# A nanobody against ferrous iron transport protein A

The starting design is a nanobody that sits with all three CDR loops against ferrous iron transport protein A from Bacillota.

Target sequence: MPLSMVNPGQSVILKSIRWGSKLRKKLYDMGLTEGVKITVISDNINGAFIINVRGSRVVLGSSLTNQIIVDVI

Starting binder sequence: QVKLQQSGGGLVQPGGSLRLSCAASESISSIYGVGWYRQAPGNQRELVATINRHGITDYADSVKGRFTISRDNAKNTVYLQMNNLEPGDTAVYYCNLPSSTSSGRVQQYWGQGTQVTVSS

Structure prediction before any mutation:
């Protein structure tokens, strides 16, 4: 399922990122690699997510959260 | 535990319209995101549309401009309006939502499936 469907307080595992070379590299540089645990901290009215990944907080816009495919733990 | 009841499918001519419904057994005002998936015979299940609790939507490229996902929290129902239907839209359509458990784990819930057939 896409990360955009995950609720605040939930944790998931990154499975894949939909194809898009610049987008994929940007996410990888932020630590969003296959198998990493993602915890959703909050979202806002514009669909931006605040997540915890590798102990750091990252802000993702809705276009990015729709491209990140996750599995349930 | 959430149970999802689907309705609204059927047989329609090309260019026609259908509205799919997915009614939840509990209030969806606390349910953050809903997705519609479809599966044609011999194919993998594919994501069609998503809507989050803020009304932010996303669509598969194949349905953009033709399909509209919406939610009605008062009726605990999510809709997929399908316009200008094509034979390639023929599939079983499934609604899906994640939910949290006491441990913060995602638990997915699926509707029973609704057949949509687009045929001349």
């Amino acid at each position: 399922m896409p990360l955009s469907m995950v609720n605040p307080g939930q944790s998931v595992i990154l499975k894949s990122i939909r194809w898009g070379s610049k987008l994929r590299k940007k996410l990888y540089d932020m630590g969003l690699t296959e198998g990493v645990k993602i915890t959703v901290i909050s979202d806002n009215i514009n669909g931006a997510f605040i997540i915890n990944v590798r102990g750091s907080r990252v802000v993702l816009g809705s276009s990015l959260t729709n491209q990140i495919i996750v599995d349930v733990i | 535990q959430v149970k999802l009841q689907q309705s609204g499918g059927g047989l329609v001519q090309p260019g026609g319209s259908l509205r799919l419904s997915c009614a939840a057994s509990e209030s969806i005002s606390s349910i953050y995101g809903v997705g519609w998936y479809r599966q044609a015979p011999g194919n993998q299940r594919e994501l069609v549309a998503t809507i989050n609790r803020h009304g932010i939507t996303d669509y598969a490229d194949s349905v953009k401009g033709r399909f509209t996902i919406s939610r009605d929290n008062a009726k605990n129902t999510v809709y997929l309006q399908m316009n200008n239907l094509e034979p390639g839209d023929t599939a079983v359509y499934y609604c899906n939502l994640p939910s949290s458990t006491s441990s913060g784990r995602v638990q997915q819930y699926w509707g029973q499936g609704t057949q949509v057939t687009v045929s001349s």

Numbering runs sequentially along each chain, without an antibody scheme. In CDR1, Y32 rests on target N7 and P8. In CDR2, R53 forms a salt bridge with target D43, while H54 and I56 cover the target's N44 to N46. In CDR3, P98 lies against target M1 and M5, V106 meets target M1, Q10, V12 and V72, and the backbones of S99 and G104 hydrogen-bond to target Q10 and S11, respectively.

All structures here are models, and their binding effects are predicted rather than measured. Each mutant is made from the best design so far, called the baseline.

## The edge of CDR1 and the CDR3 face

The predicted binding verdict on S to G at position 30 of the binder is no change. Serine has no stable partner and glycine only grazes target N7, so the hydroxyl seems dispensable.

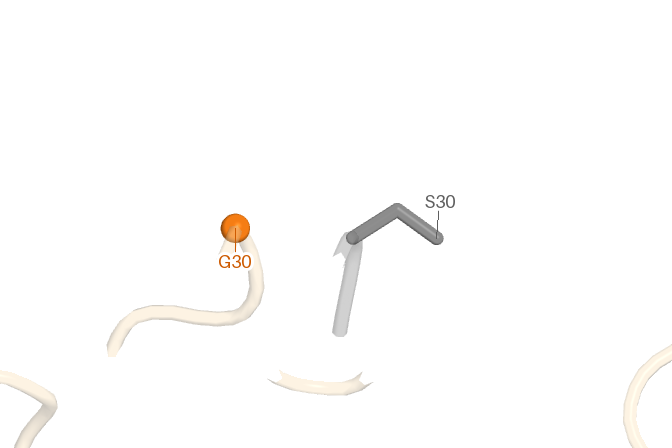
S to G at binder position 30, with the old side chain gray and the new orange; target residues, blue elsewhere, are too distant to appear. Dashes in these pictures mark polar contacts in a single prediction; the description keeps to bonds found in a majority of the models.

Against the baseline, V to T at position 106 likely ties on predicted binding. Threonine, similar in shape but more polar, keeps target V72 and lets go of M1, Q10 and V12. A new salt bridge from binder D58 to target R18 may compensate.

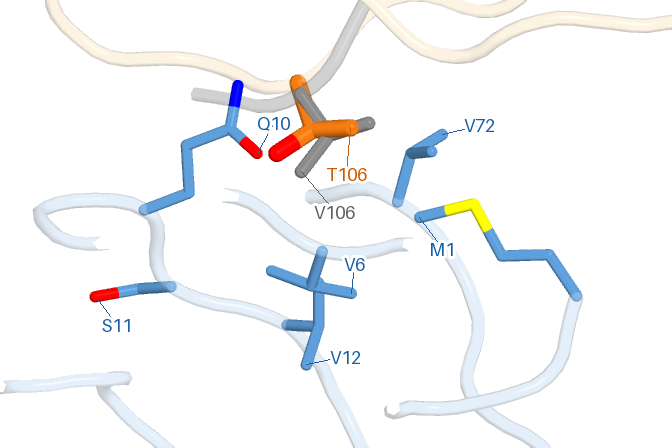
V to T at binder position 106, with target M1, Q10, V12 and V72.

Our calculations indicate that P to I at position 98 with S to H at position 99 disfavors complex formation. The original residues touch the target's methionines and bond to its Q10. The mutant cannot be placed reliably, so contacts cannot explain the loss.

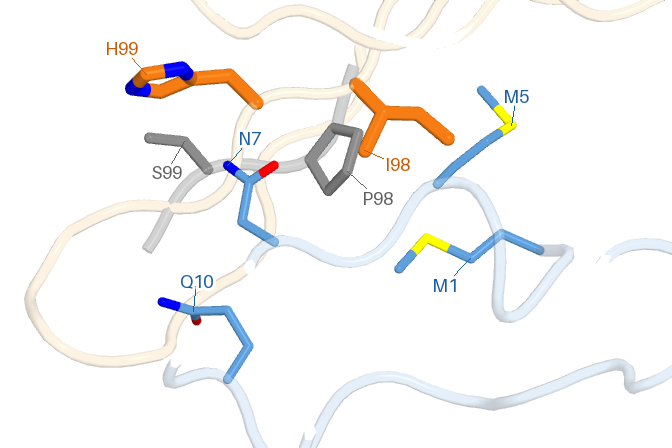
P to I at binder position 98 and S to H at 99, with target M1, M5, N7 and Q10.

If we introduce V to Y at position 34 and R to Y at position 105, we expect steady binding. Binder Y34 only brushes target M5, as valine does, while Y105 trades a glancing contact with target Q10 for packing on I73. The added aromatic surface brings no net benefit.

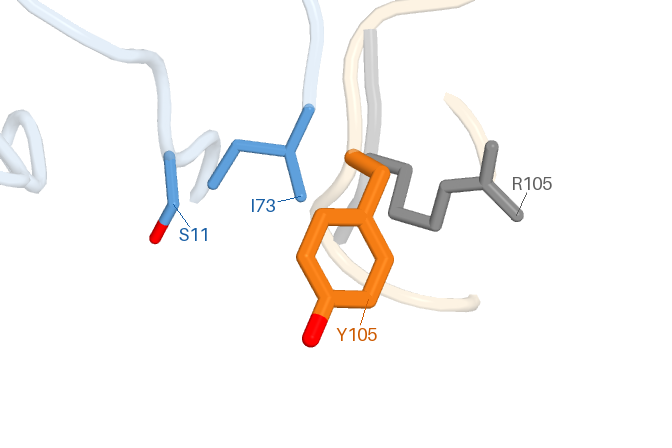
R to Y at binder position 105, with target S11 and I73.

## Salt bridge and backbone contacts

For R to A at position 53 with P to V at position 98, the verdict is weaker predicted binding. Alanine cannot pair with target D43, a plausible cost, but valine also alters the surface facing target M1 and M5. No dependable pose emerges to separate these effects.

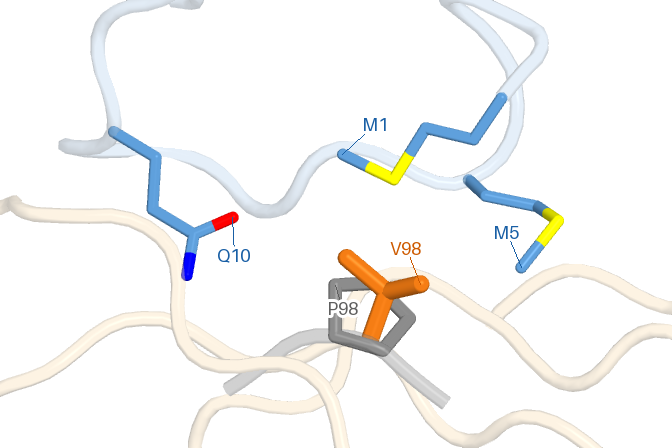
P to V at binder position 98, overlaid on the baseline pose, with target M1, M5 and Q10.

Against the baseline, G to R at position 35 with G to Y at position 104 likely loses on predicted binding. Binder G35 skims target M5, and G104 pairs backbone to backbone with target S11. Bulky side chains may crowd these close approaches, though the mutant's placement is uncertain.

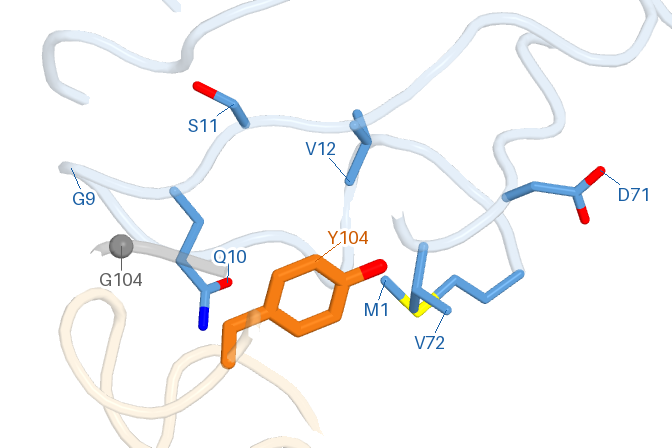
G to Y at binder position 104, overlaid on the baseline pose, with target Q10, S11, V12 and their neighbors.

Calculations indicate that S to L at position 99 with V to A at position 106 is neutral toward complex formation. Leucine loses the backbone bond to target Q10, and alanine retains only target V72. A new hydrogen bond from binder S100 to target N7 may offset this.

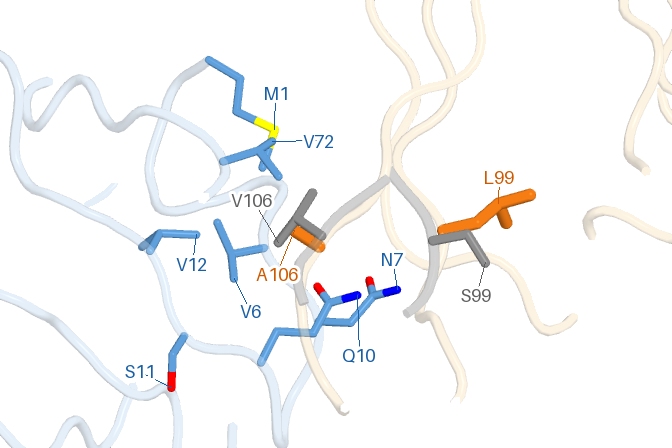
S to L at binder position 99 and V to A at 106, with target M1, N7, Q10 and V72.

With I to V at position 56 and S to G at position 99, we expect binding to hold steady. The shorter valine loosens its contact with target N46, while glycine keeps the bond to target Q10, which needs only backbone. The starting design remains the baseline.

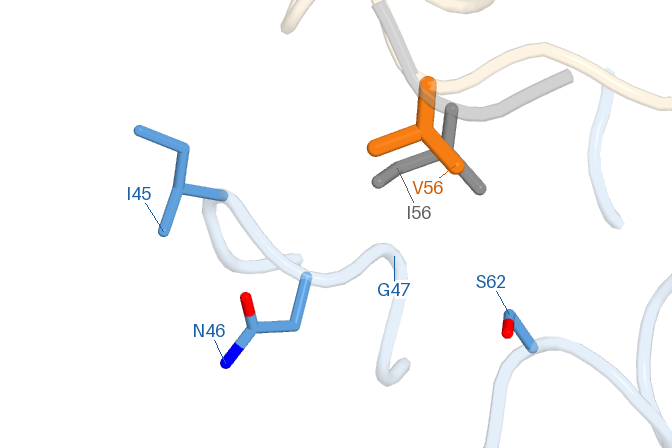
I to V at binder position 56, with target I45, N46, G47 and S62.

## Around the target's N-terminal segment

The verdict on Y to N at position 32 with P to L at position 98 is greatly improved predicted binding. Where tyrosine simply leans on target N7 and P8, asparagine packs against M5, hydrogen-bonds to D43 and the V6 backbone, and bonds to N7 through its own backbone. Binder G33 also gains a backbone pairing with target M5.

The small amide probably lets CDR1 draw close to these polar groups. Leucine keeps proline's partners, target M1 and M5, and may fit their flexible, nonpolar side chains better. Neither substitution is tested alone, and both enter the new baseline.

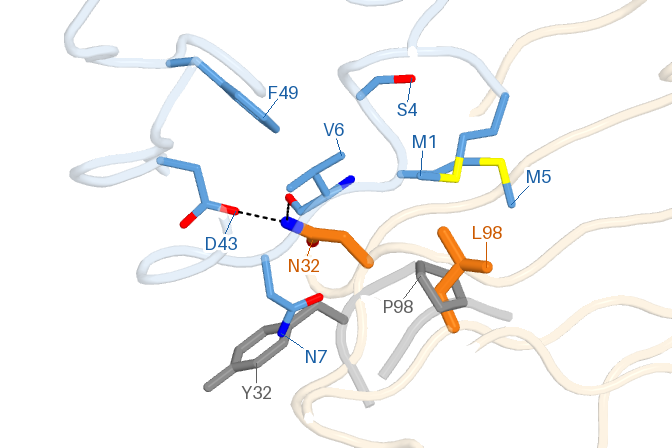
Y to N at binder position 32 and P to L at 98, with target M1, M5, V6, N7 and D43.

Against this baseline, R to H at position 53 with V to G at position 106 likely loses heavily on predicted binding. No trustworthy pose results. Histidine, shorter and mostly neutral, is presumably a poor partner for target D43, and glycine has no side chain to lay on target Q10 and V72.

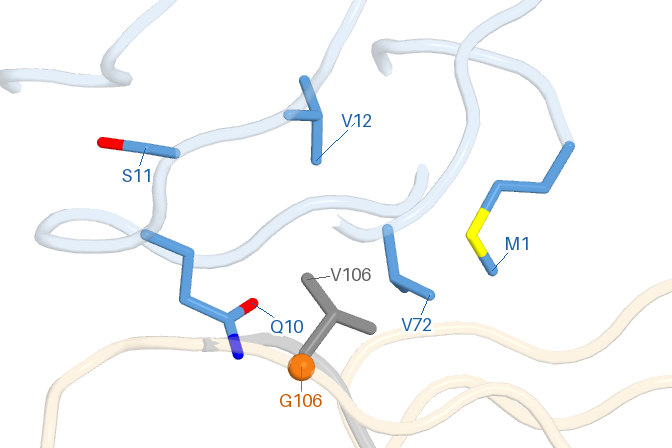
V to G at binder position 106, with target M1, Q10, V12 and V72.

Our calculations indicate that V to E at position 106 disfavors the complex. Glutamate stays on target Q10 but leaves V72, and binder S99 loses its backbone bond to target Q10. A charge seems ill suited to a nonpolar spot that threonine and alanine can still reach.

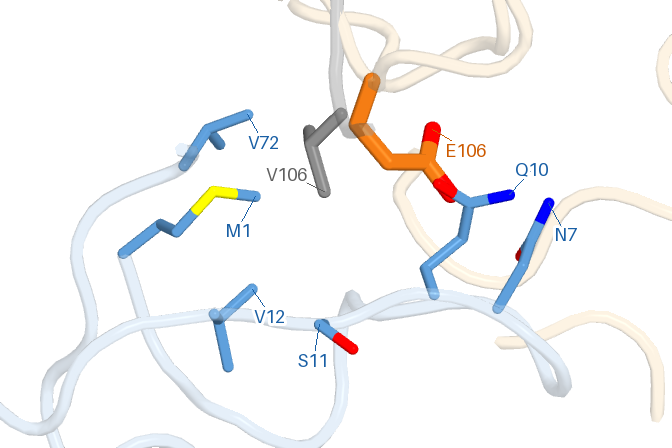
V to E at binder position 106, with target M1, Q10, V12 and V72.

If we introduce S to I at position 99, we expect much looser binding. The backbone bond to target Q10 disappears, and binder N32 loses target M5 and V6 while rearranging on N7. Leucine here is tolerated in an earlier pair despite losing the same Q10 bond, so the cost may arise from isoleucine's branching near the backbone or from disturbing the newer CDR1 contacts.

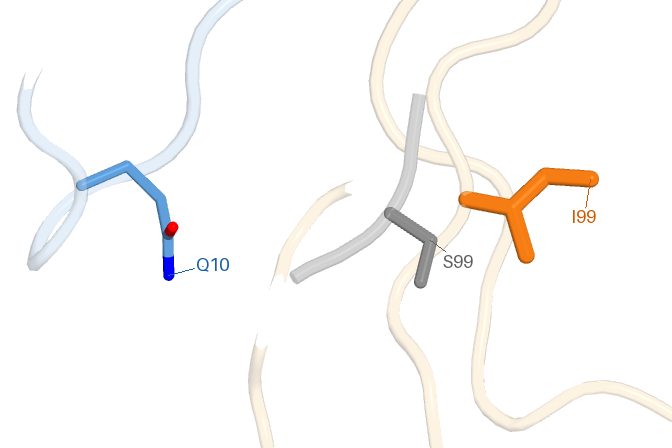
S to I at binder position 99, with target Q10.

## The loops around target N7 and D43

For I to R at position 31 with N to Y at position 32, the verdict is worsened predicted binding. Binder R31 gains a backbone bond to target N7, but tyrosine finds no lasting partner and binder G33 parts from target M5. Since binder L98 is still present, this suggests that asparagine matters in its own right, although arginine may share the blame.

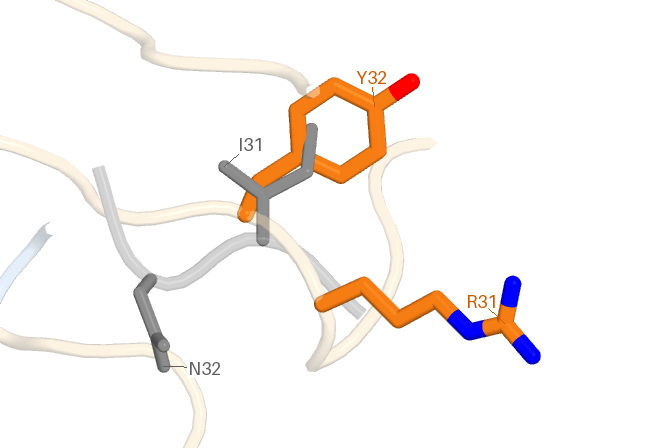
I to R at binder position 31 and N to Y at 32, with the baseline overlaid on the mutant's pose and no target residue near enough to draw.

Against the baseline, R to G at position 53 with R to K at position 105 likely loses by a wide margin in predicted binding. The mutant has no reliable placement. Losing the salt bridge to target D43 is the likelier cause, because position 105 keeps its charge and only grazes target Q10 in the baseline.

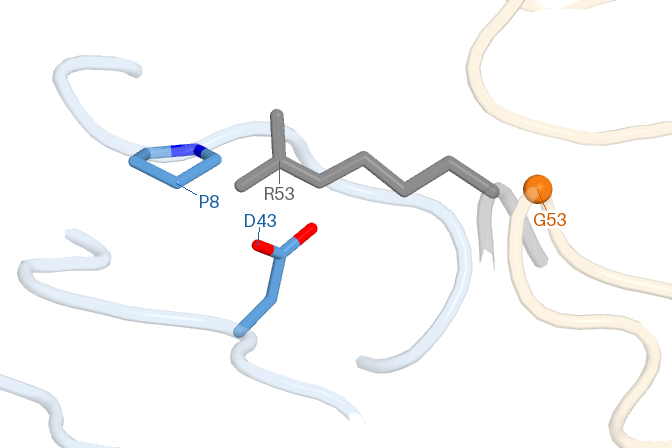
R to G at binder position 53, with target P8 and D43.

Calculations indicate that I to V at position 31 favors complex formation, and it joins the baseline. Both residues merely brush target N7, so the contacts do not explain the gain.

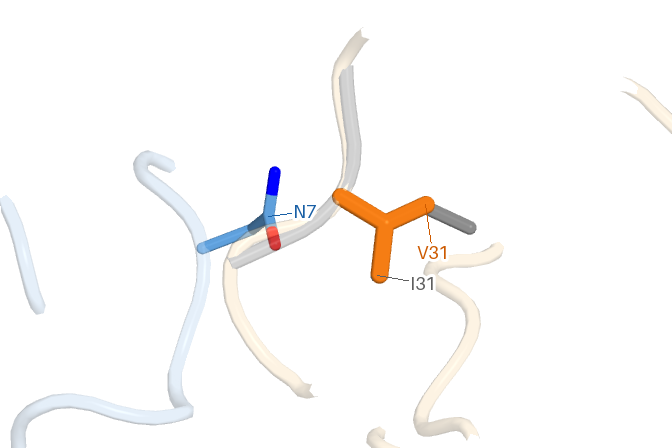
I to V at binder position 31, with target N7.

With L to E at position 98 and V to H at position 106, we expect looser binding. Glutamate keeps target M1 and adds a backbone bond to N7, but loses M5. Histidine keeps target V72 while losing M1 and Q10. Polar groups probably cover this methionine patch less well than aliphatic ones.

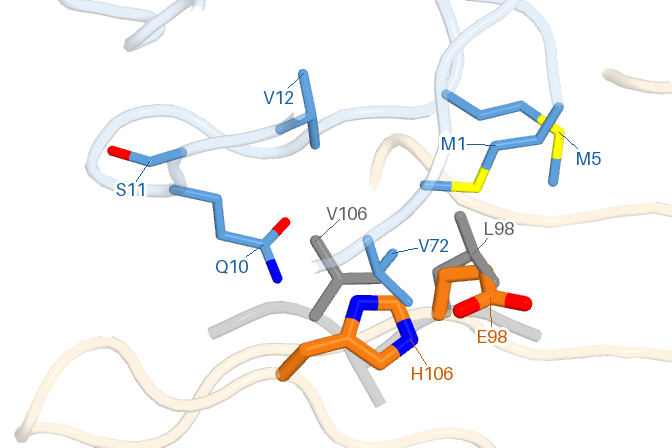
L to E at binder position 98 and V to H at 106, with target M1, M5, Q10 and V72.

The verdict on S to G at position 30 with S to D at position 103 is improved predicted binding, and both are carried forward. By now the backbone at position 30 bonds to target N7; glycine preserves this, and binder N32 gains packing on that same residue. Position 103 has no stable contact before or after. Glycine may help CDR1 settle, but alone it is neutral in the starting design, so the credit remains unassigned.

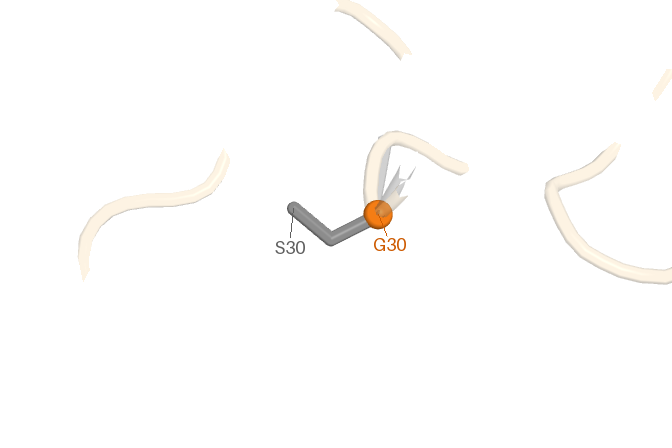
S to G at binder position 30, with no target residue close enough to show.

Against the baseline, V to G at position 34 with N to H at position 52 likely loses badly on predicted binding. Both positions touch the target only lightly before and after, though histidine now approaches its M5, N7 and D43. Binder G30 loses its bond to target N7, and N32 exchanges its packing on target M5 and its bond to V6 for other hydrogen bonds. A slacker loop or crowding by histidine could be responsible.

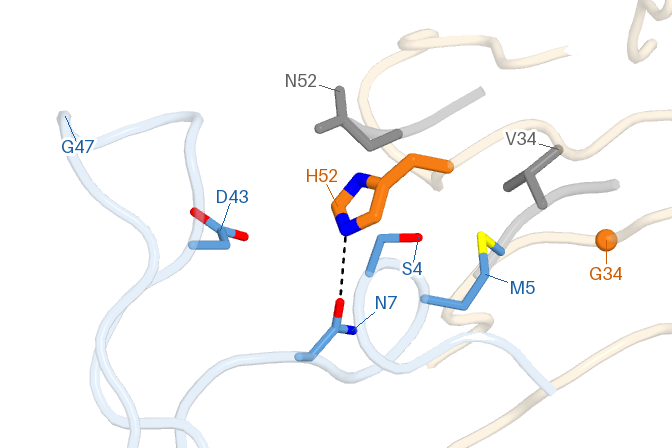
V to G at binder position 34 and N to H at 52, with target S4, M5, N7, D43 and G47.

## The interface as a whole

The best design carries G30, V31, N32, L98 and D103. Its interface is modelled with confidence, and it is predicted to bind far better than the starting design.

Final binder sequence: QVKLQQSGGGLVQPGGSLRLSCAASESISGVNGVGWYRQAPGNQRELVATINRHGITDYADSVKGRFTISRDNAKNTVYLQMNNLEPGDTAVYYCNLLSSTSDGRVQQYWGQGTQVTVSS

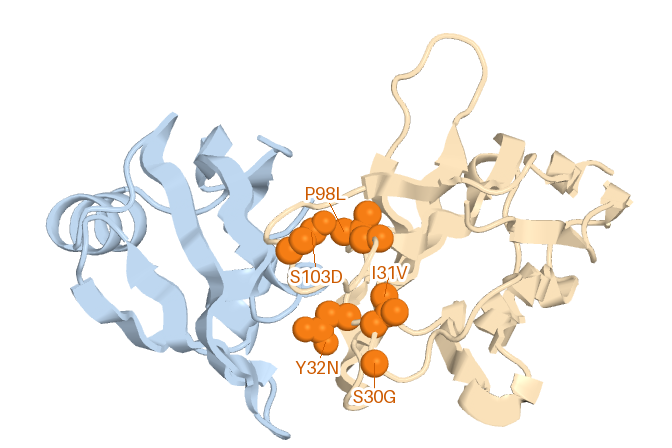
The final complex, with the target pale blue, the binder pale orange and side chains that differ from the start as orange spheres.

The predictions favor a binder that hydrogen-bonds along the target's M5 to N7 while covering its methionines. In the binder, that means a small amide at position 32, backbone bonds from positions 30 and 33, leucine at 98 and a compact, uncharged residue at 106. They also favor keeping R53 opposite target D43, and S99 and G104 where their backbones meet target Q10 and S11. Binder V31 and D103 belong to the favored combination without a clear contact to explain them.

The clearest things to avoid in the binder are isoleucine at 99 and glutamate at 106, each unfavorable alone. Paired substitutions also warn against removing R53, restoring tyrosine at 32, charging position 98, enlarging G35 and G104, or combining glycine at 34 with histidine at 52.